# Mutating a minibinder against a DJ-1/PfpI family protein

The target is a DJ-1/PfpI family protein from Pseudomonadota, possibly a single domain of it.

Target sequence: MQLDGKTIAILIAPRGTEDVEFVRPAQALTEAGAKVVAVSLEAGTAETVNQDLDPGSRHPVDATVSDVSASGFDGLVIPGGTVGADKIRGSAEAVAFVRGFFEAGKPVAAICHGPWALVEAGVLEGAG

Starting minibinder: MTYIIKDSSGGPLFAAAYDDDDYESYLETRERLEDDPDAEFFESDEPAADAAVLALMDYLARR

The predicted pose of the binder on its target:
């Protein structure tokens, strides 16, 4: 398959990630042969939303940002959802995880509010 | 409409995709990259969730 042997991290907030912006990327990457790892701020089950306000689905968390680094992955996906993206950008460990992909020269894809973490990581503006 | 930013200045691909509901977020990110000669801006009819991931997959498939 197109991505055989690749491992991709997808960030998911404990609550507030937009469900379609997690599920669709995970499905596409899996169908291409990649291993997908759901990375969150805490262990357990993440609860997504639909259109920011409506309850979404529950997704198991595969790893936490404190337990992994960019060295374990070939790429990163950062979904949106206003609440979820805000929680992610507020975590120093999540921001460091994201920054690690840029430092390692690895690709990052962000959706909607997902780029807030990139701003916090300082990878979009350099000196500003 | 989906608005897409691709930037590979000094490094690997960064791709971001925004739908109409997130247009303000798109403008914020675009403004930060507006003077970057390696940043590219596109529009697409694909949903934002699909557009960003497809850019990542295309990048990885070539590696």
């Amino acid at each position: 398959m197109q991505l055989d042997g690749k491992t991709i991290a997808i960030l998911i907030a404990p609550r507030g990630t937009e469900d379609v912006e997690f599920v669709r990327p995970a499905q596409a990457l899996t169908e291409a042969g990649a291993k997908v790892v759901a990375v969150s701020l805490e262990a357990g089950t993440a609860e997504t939303v639909n259109q920011d306000l409506d309850p979404g689905s529950r997704h198991p968390v595969d790893a936490t940002v404190s337990d992994v680094s960019a060295s374990g992955f070939d790429g990163l996906v950062i979904p949106g959802g206003t609440v979820g993206a805000d929680k992610i950008r507020g975590s120093a460990e999540a921001v460091a995880f994201v920054r690690g992909f840029f430092e390692a020269g690895k690709p990052v894809a962000a959706i909607c509010h997902g780029p807030w973490a990139l701003v916090e990581a300082g990878v979009l503006e350099g000196a500003g | 409409m989906t608005y897409i930013i691709k930037d590979s200045s000094g490094g690997p691909l960064f791709a971001a995709a925004y739908d109409d509901d997130d247009y303000e977020s798109y403008l914020e990110t675009r403004e930060r990259l507006e003077d970057d000669p390696d940043a590219e801006f596109f529009e697409s009819d694909e949903p934002a969730a699909d557009a960003a991931v497809l850019a990542l997959m295309d990048y990885l498939a070539r590696r």

Every structure and binding outcome described here was computed rather than measured.

## Trial 1: A15V + A48W

Binder A15, in strand 2, made backbone hydrogen bonds to target V108 and A110, while A48, in helix 2, grazed target I111 and C112. With both mutations, predicted binding was stronger, and this design became the reference.

V15 kept the hydrogen bonds and added packing against target A109. W48 lay against target V20 and E21, hydrogen-bonding to the latter. Valine suits β-strands and tryptophan buries more surface, so either could have helped.

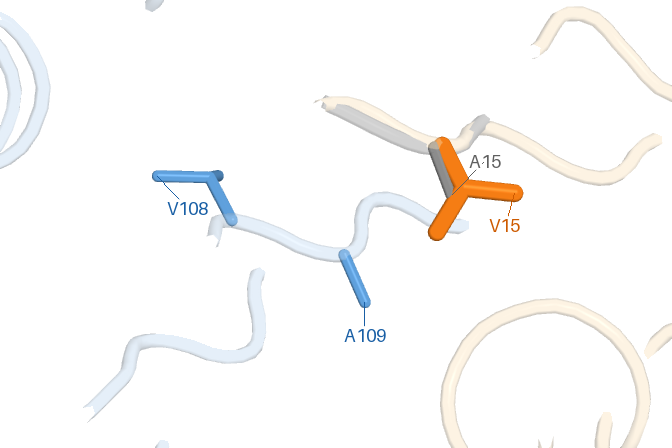
A15V beside target V108 and A109, with the old side chain gray, the new one orange and target residues blue. Dashes in these pictures mark polar contacts in a single prediction; only those that persist from model to model count as bonds in the text.

## Trial 2: L13E + L33K + V53Q + L60F

Binder L13 paired its backbone with target V108. L33 touched target L124, V53 met P25 and L29, and L60 met D74 and P107. The variant was a far poorer predicted binder.

No reliable binding geometry emerged. Making three hydrophobic residues polar may have weakened the interface or the fold, although the bulkier F60 could also have contributed.

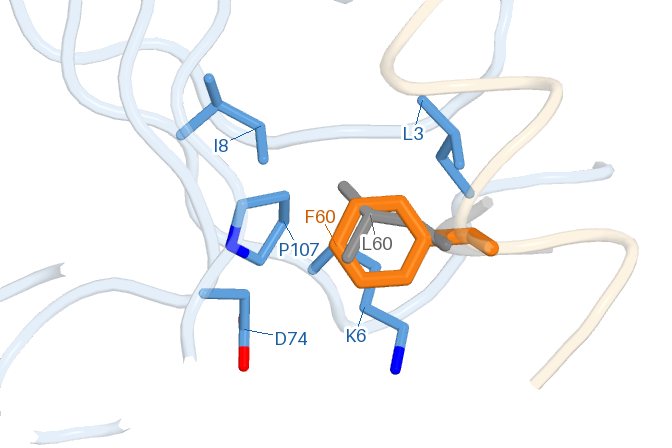
L60F with target L3, K6, I8, D74 and P107.

## Trial 3: P12K + A16I + D22T + W48P

Binder P12 rested on target G105 and K106, A16 on A110, and W48 on V20 and E21. Binder D22 touched target C112, close to the like-charged E21. Predicted binding became much stronger, and all four mutations entered the reference.

I16 reached a hydrophobic patch formed by target A110, P115, L118 and L124. T22 met target C112 and H113, P48 met C112, and K12 only brushed F102. Filling the patch and removing a charge repulsion were plausible gains, though neither was tested alone.

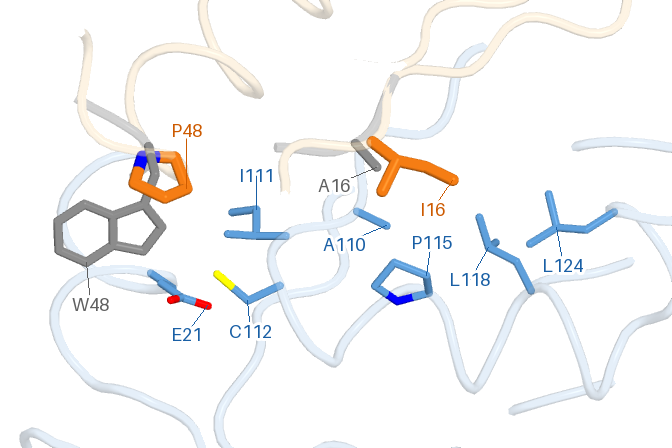
A16I and W48P among target E21, A110, I111, C112, P115, L118 and L124.

## Trial 4: T29I + A49L

Binder T29, in helix 1, skimmed target L124, and A49, in helix 2, sat against target E21 and P25. The pair scored far below the reference in predicted binding.

I29 packed against target L124, and L49 spread over V20, E21, R24, P25 and I111. However, binder A52 lost target I111 and binder V53 lost target A28, suggesting that leucine displaced helix 2.

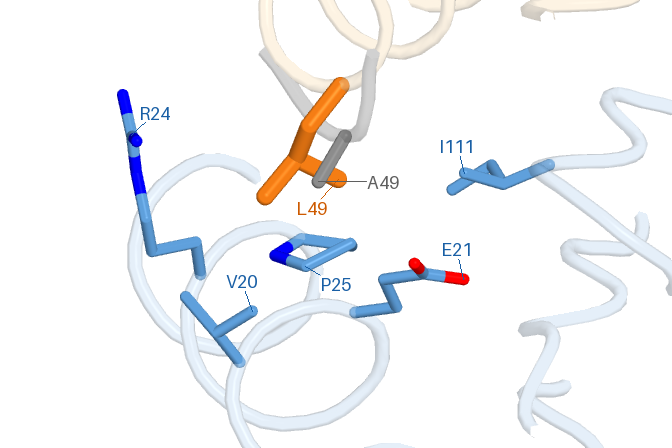
A49L with target V20, E21, R24, P25 and I111.

## Trial 5: V15L + T29I

Binder V15 hydrogen-bonded to the target strand and covered its A109, while T29 lay at the edge of target L124. The mutations were predicted to be very damaging, so the reference stood.

L15 preserved valine's contacts and I29 again met target L124, but binder F14 and L60 lost target V108 and L3, respectively. Leucine's lower strand preference may have mattered, as may T29I, shared with the previous trial.

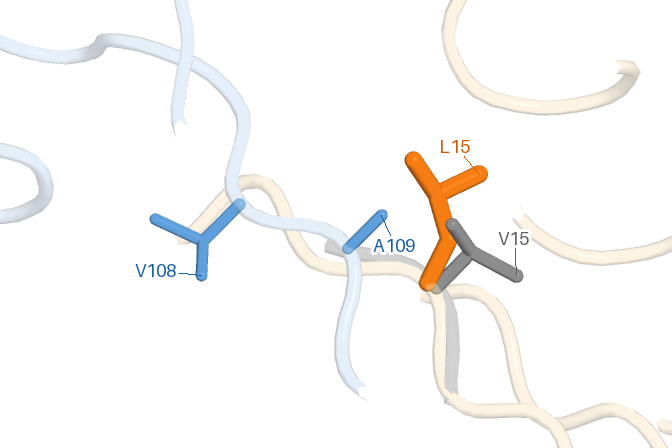
V15L next to target V108 and A109.

## Trial 6: D7R + Y59E

Binder D7, in strand 1, had no persistent partner on the target, and Y59, in helix 2, leaned on target P107. This variant was predicted to bind more tightly and became the reference.

R7 remained free of steady contact, and E59 still touched target P107. The contacts did not explain the gain.

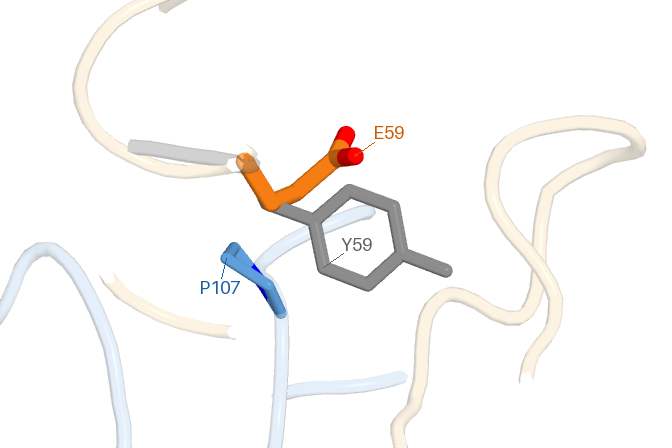
Y59E beside target P107.

## Trial 7: A52Y + E59K

In helix 2, binder A52 faced target I111 and E59 faced target P107. Predicted binding was much weaker than for the reference.

Y52 reached target V77, A109 and I111, and K59 retained P107. Meanwhile, binder V53 and M57 both lost target L29. The ring may have propped the helix away, although the charge reversal could also have been costly.

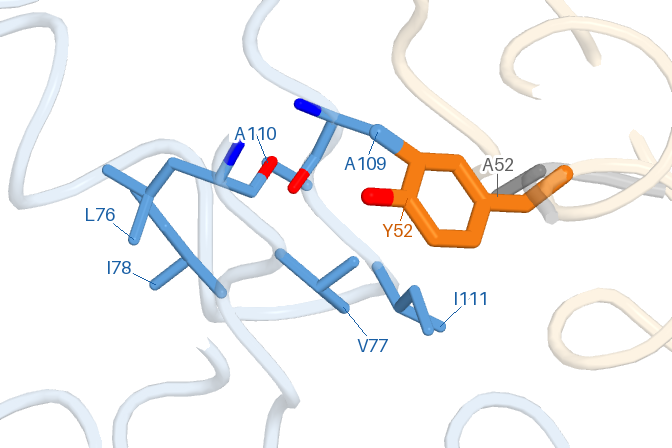
A52Y with target L76, V77, I78, A109, A110 and I111.

## Trial 8: R32Y + R63Y

Both binder arginines were peripheral, R32 brushing target L124 and G126, and R63 brushing K6. The double mutant was a poorer predicted binder and was set aside.

Y32 found no lasting contact, and Y63 stayed marginal. The tyrosines added no packing, but the contacts offered no clear cause for the decline.

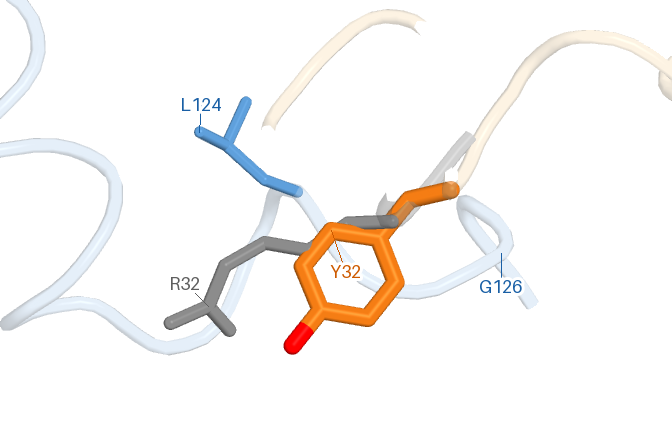
R32Y near target L124 and G126.

## Trial 9: Y18K + R32P

Binder Y18, in strand 2, covered target C112 and P115, while R32, in helix 1, grazed target L124 and G126. The design was predicted to bind far more weakly.

K18 kept target C112 but lost P115, and P32 touched L124 and E125. Aromatic rings pack well against proline, so losing Y18 probably hurt. P32 may also have distorted its helix.

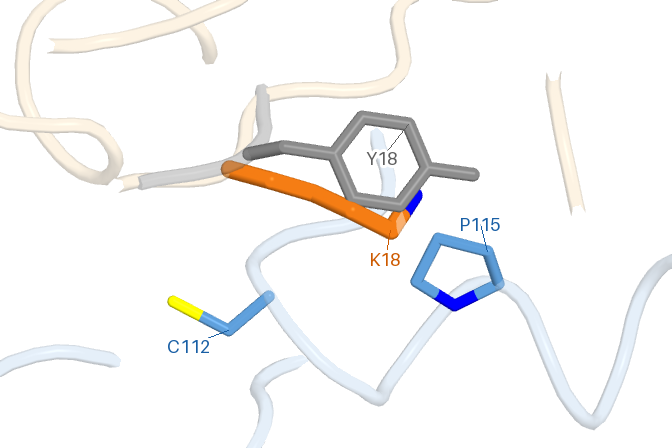
Y18K with target C112 and P115.

## Trial 10: F14K + I16W

Binder F14 packed against target F102 and L124, and I16 against P115, L118 and L124. Predicted binding fell far below that of the reference.

The complex could not be modelled with confidence. A charge and a very large ring were probably hard to accommodate on this hydrophobic patch.

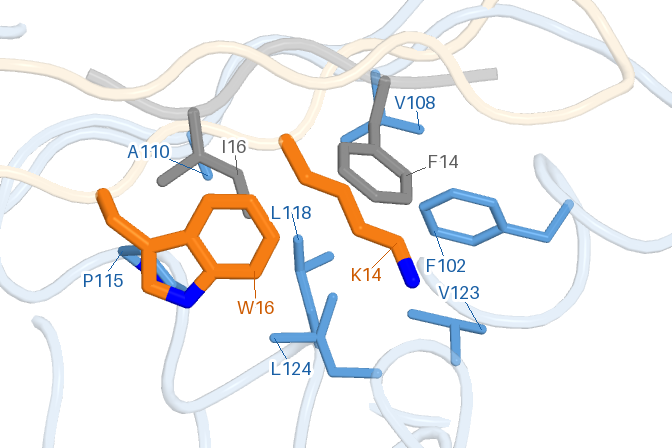
F14K and I16W laid onto the earlier design's pose, with target F102, V108, A110, P115, L118, V123 and L124.

## Trial 11: V15L + Y18W + P48R + E59D

Binder V15 lay against target A109, Y18 against C112 and P115, P48 against C112, and E59 against P107. Together, the mutations were predicted to be strongly damaging.

W18 gained a hydrogen bond to the backbone of target C112, and R48 a salt bridge to E21. L15 kept its partners, but D59 hardly reached target P107 and binder A49 lost target P25. The new polar bonds apparently did not offset the disturbed packing.

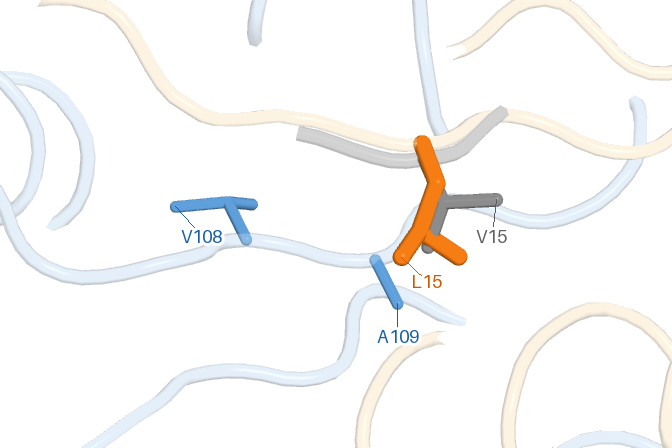
V15L against target V108 and A109.

## Trial 12: F14M + I16K

Binder F14 and I16 together covered target F102, P115, L118 and L124. Replacing them gave a much poorer predicted binder, and the reference was retained.

M14 touched target F102 and L118, and K16 touched P115 and L118, leaving neither on L124. As in trial 10, placing lysine on this patch probably carried a desolvation cost.

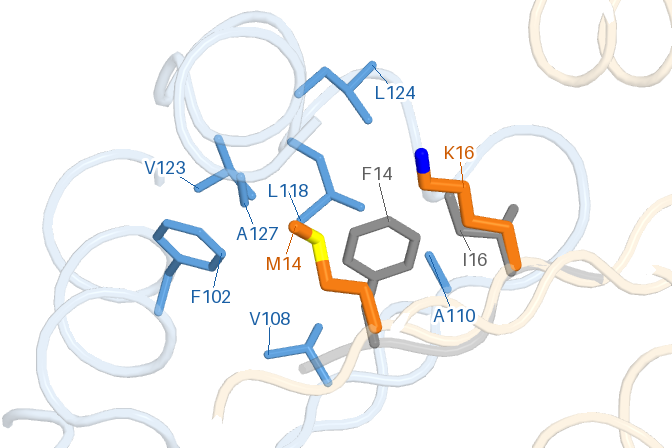
F14M and I16K with target F102, V108, A110, L118, V123, L124 and A127.

## Trial 13: V15A + I16A + P48A + M57A

Binder V15 met target A109, I16 the patch around L118, P48 met C112, and M57 spanned L3, A28 and L29. With four alanines, predicted binding was far weaker.

The backbone hydrogen bonds at binder position 15 survived, but packing largely vanished at all four sites. Strand pairing thus seemed to need support from side chains.

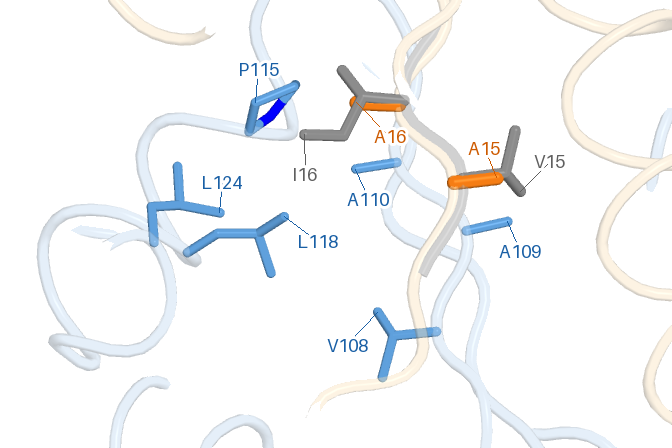
V15A and I16A with target V108, A109, A110, P115, L118 and L124.

## Trial 14: L56V + A61D

In helix 2, binder L56 touched target P107 and A109, and A61 touched Q2. The variant scored below the reference in predicted binding.

Both new residues kept those partners, although binder M57 lost target L3. Valine and aspartate favor helices less than leucine and alanine, which may have loosened this segment.

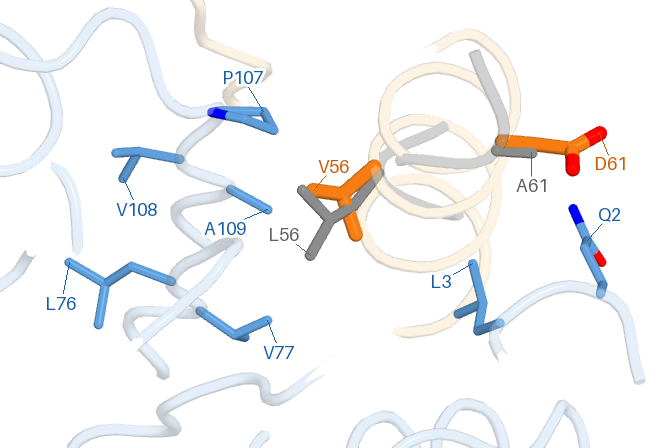
L56V and A61D with target Q2, L3, L76, V77, P107, V108 and A109.

## Trial 15: I16V + A52N

Binder I16 spanned target P115, L118 and L124, and A52 abutted I111. This design was predicted to bind more weakly and was not kept.

V16 retained only target P115, while N52 kept I111 and hydrogen-bonded to the backbone of A110. Valine was probably too short, and the new bond may not have repaid the burial of an amide.

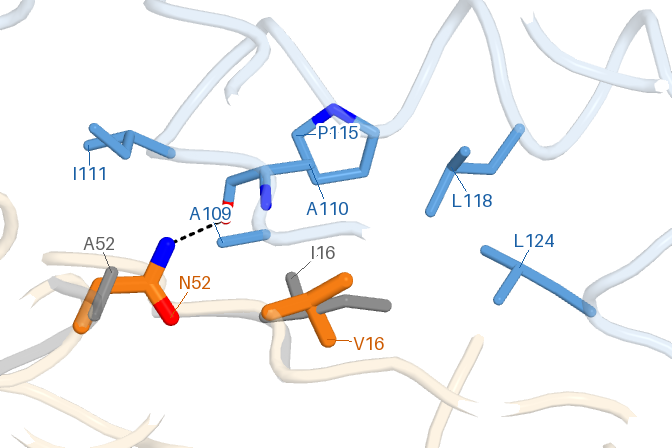
I16V and A52N with target A109, A110, I111, P115, L118 and L124.

## Trial 16: I16F + L33E + D58N + E59D

Binder I16 occupied the target's hydrophobic patch, and E59 touched target P107. Binder L33 and D58 skimmed target L124 and Q2, respectively. The result was a far poorer predicted binder.

F16 kept isoleucine's partners, but neighboring F14 lost target L124, hinting at crowding. E33 and N58 remained marginal, and D59 again drew back from target P107. No single cause could be assigned.

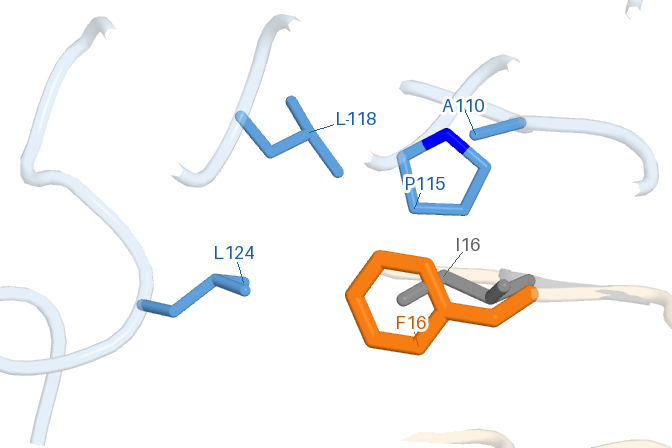
I16F with target A110, P115, L118 and L124.

## The best design

The reference from trial 6 was best overall, with much stronger predicted binding than the start and a confidently modelled interface. It carried D7R + P12K + A15V + A16I + D22T + A48P + Y59E.

Final sequence: MTYIIKRSSGGKLFVIAYDDDTYESYLETRERLEDDPDAEFFESDEPPADAAVLALMDELARR

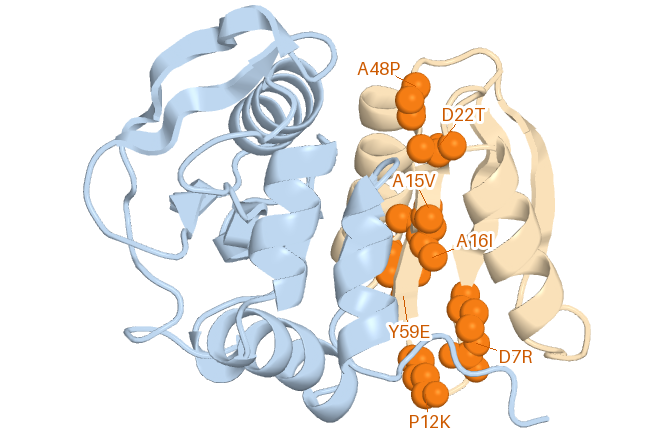
The final complex, with the target pale blue, the binder pale orange and side chains that differ from the start as orange spheres.

## What this target wants from a binder

The predictions favored a strand whose residues 13, 15 and 17 paired with the backbone of target V108, A110 and C112. Along it, binder F14 and I16 covered the hydrophobic patch of target F102, P115, L118 and L124, with V15 on target A109 and aromatic Y18 on C112 and P115. Variants with smaller, larger or charged replacements for I16 all fared worse. Neutral T22 accompanied the largest predicted gain, replacing an acid near target E21.

On binder helix 2, the predictions favored small residues at 48, 49 and 52, and hydrophobic V53, L56, M57 and L60 against target L3, P25, A28, L29 and P107. Binder D50 supplied a salt bridge to target R24.

Because mutations always came in groups, these preferences remained inferences. The predictions argued against lysine on the hydrophobic patch, bulk at binder positions 49 and 52, residues that destabilize helices, and polar bonds gained at the expense of close packing.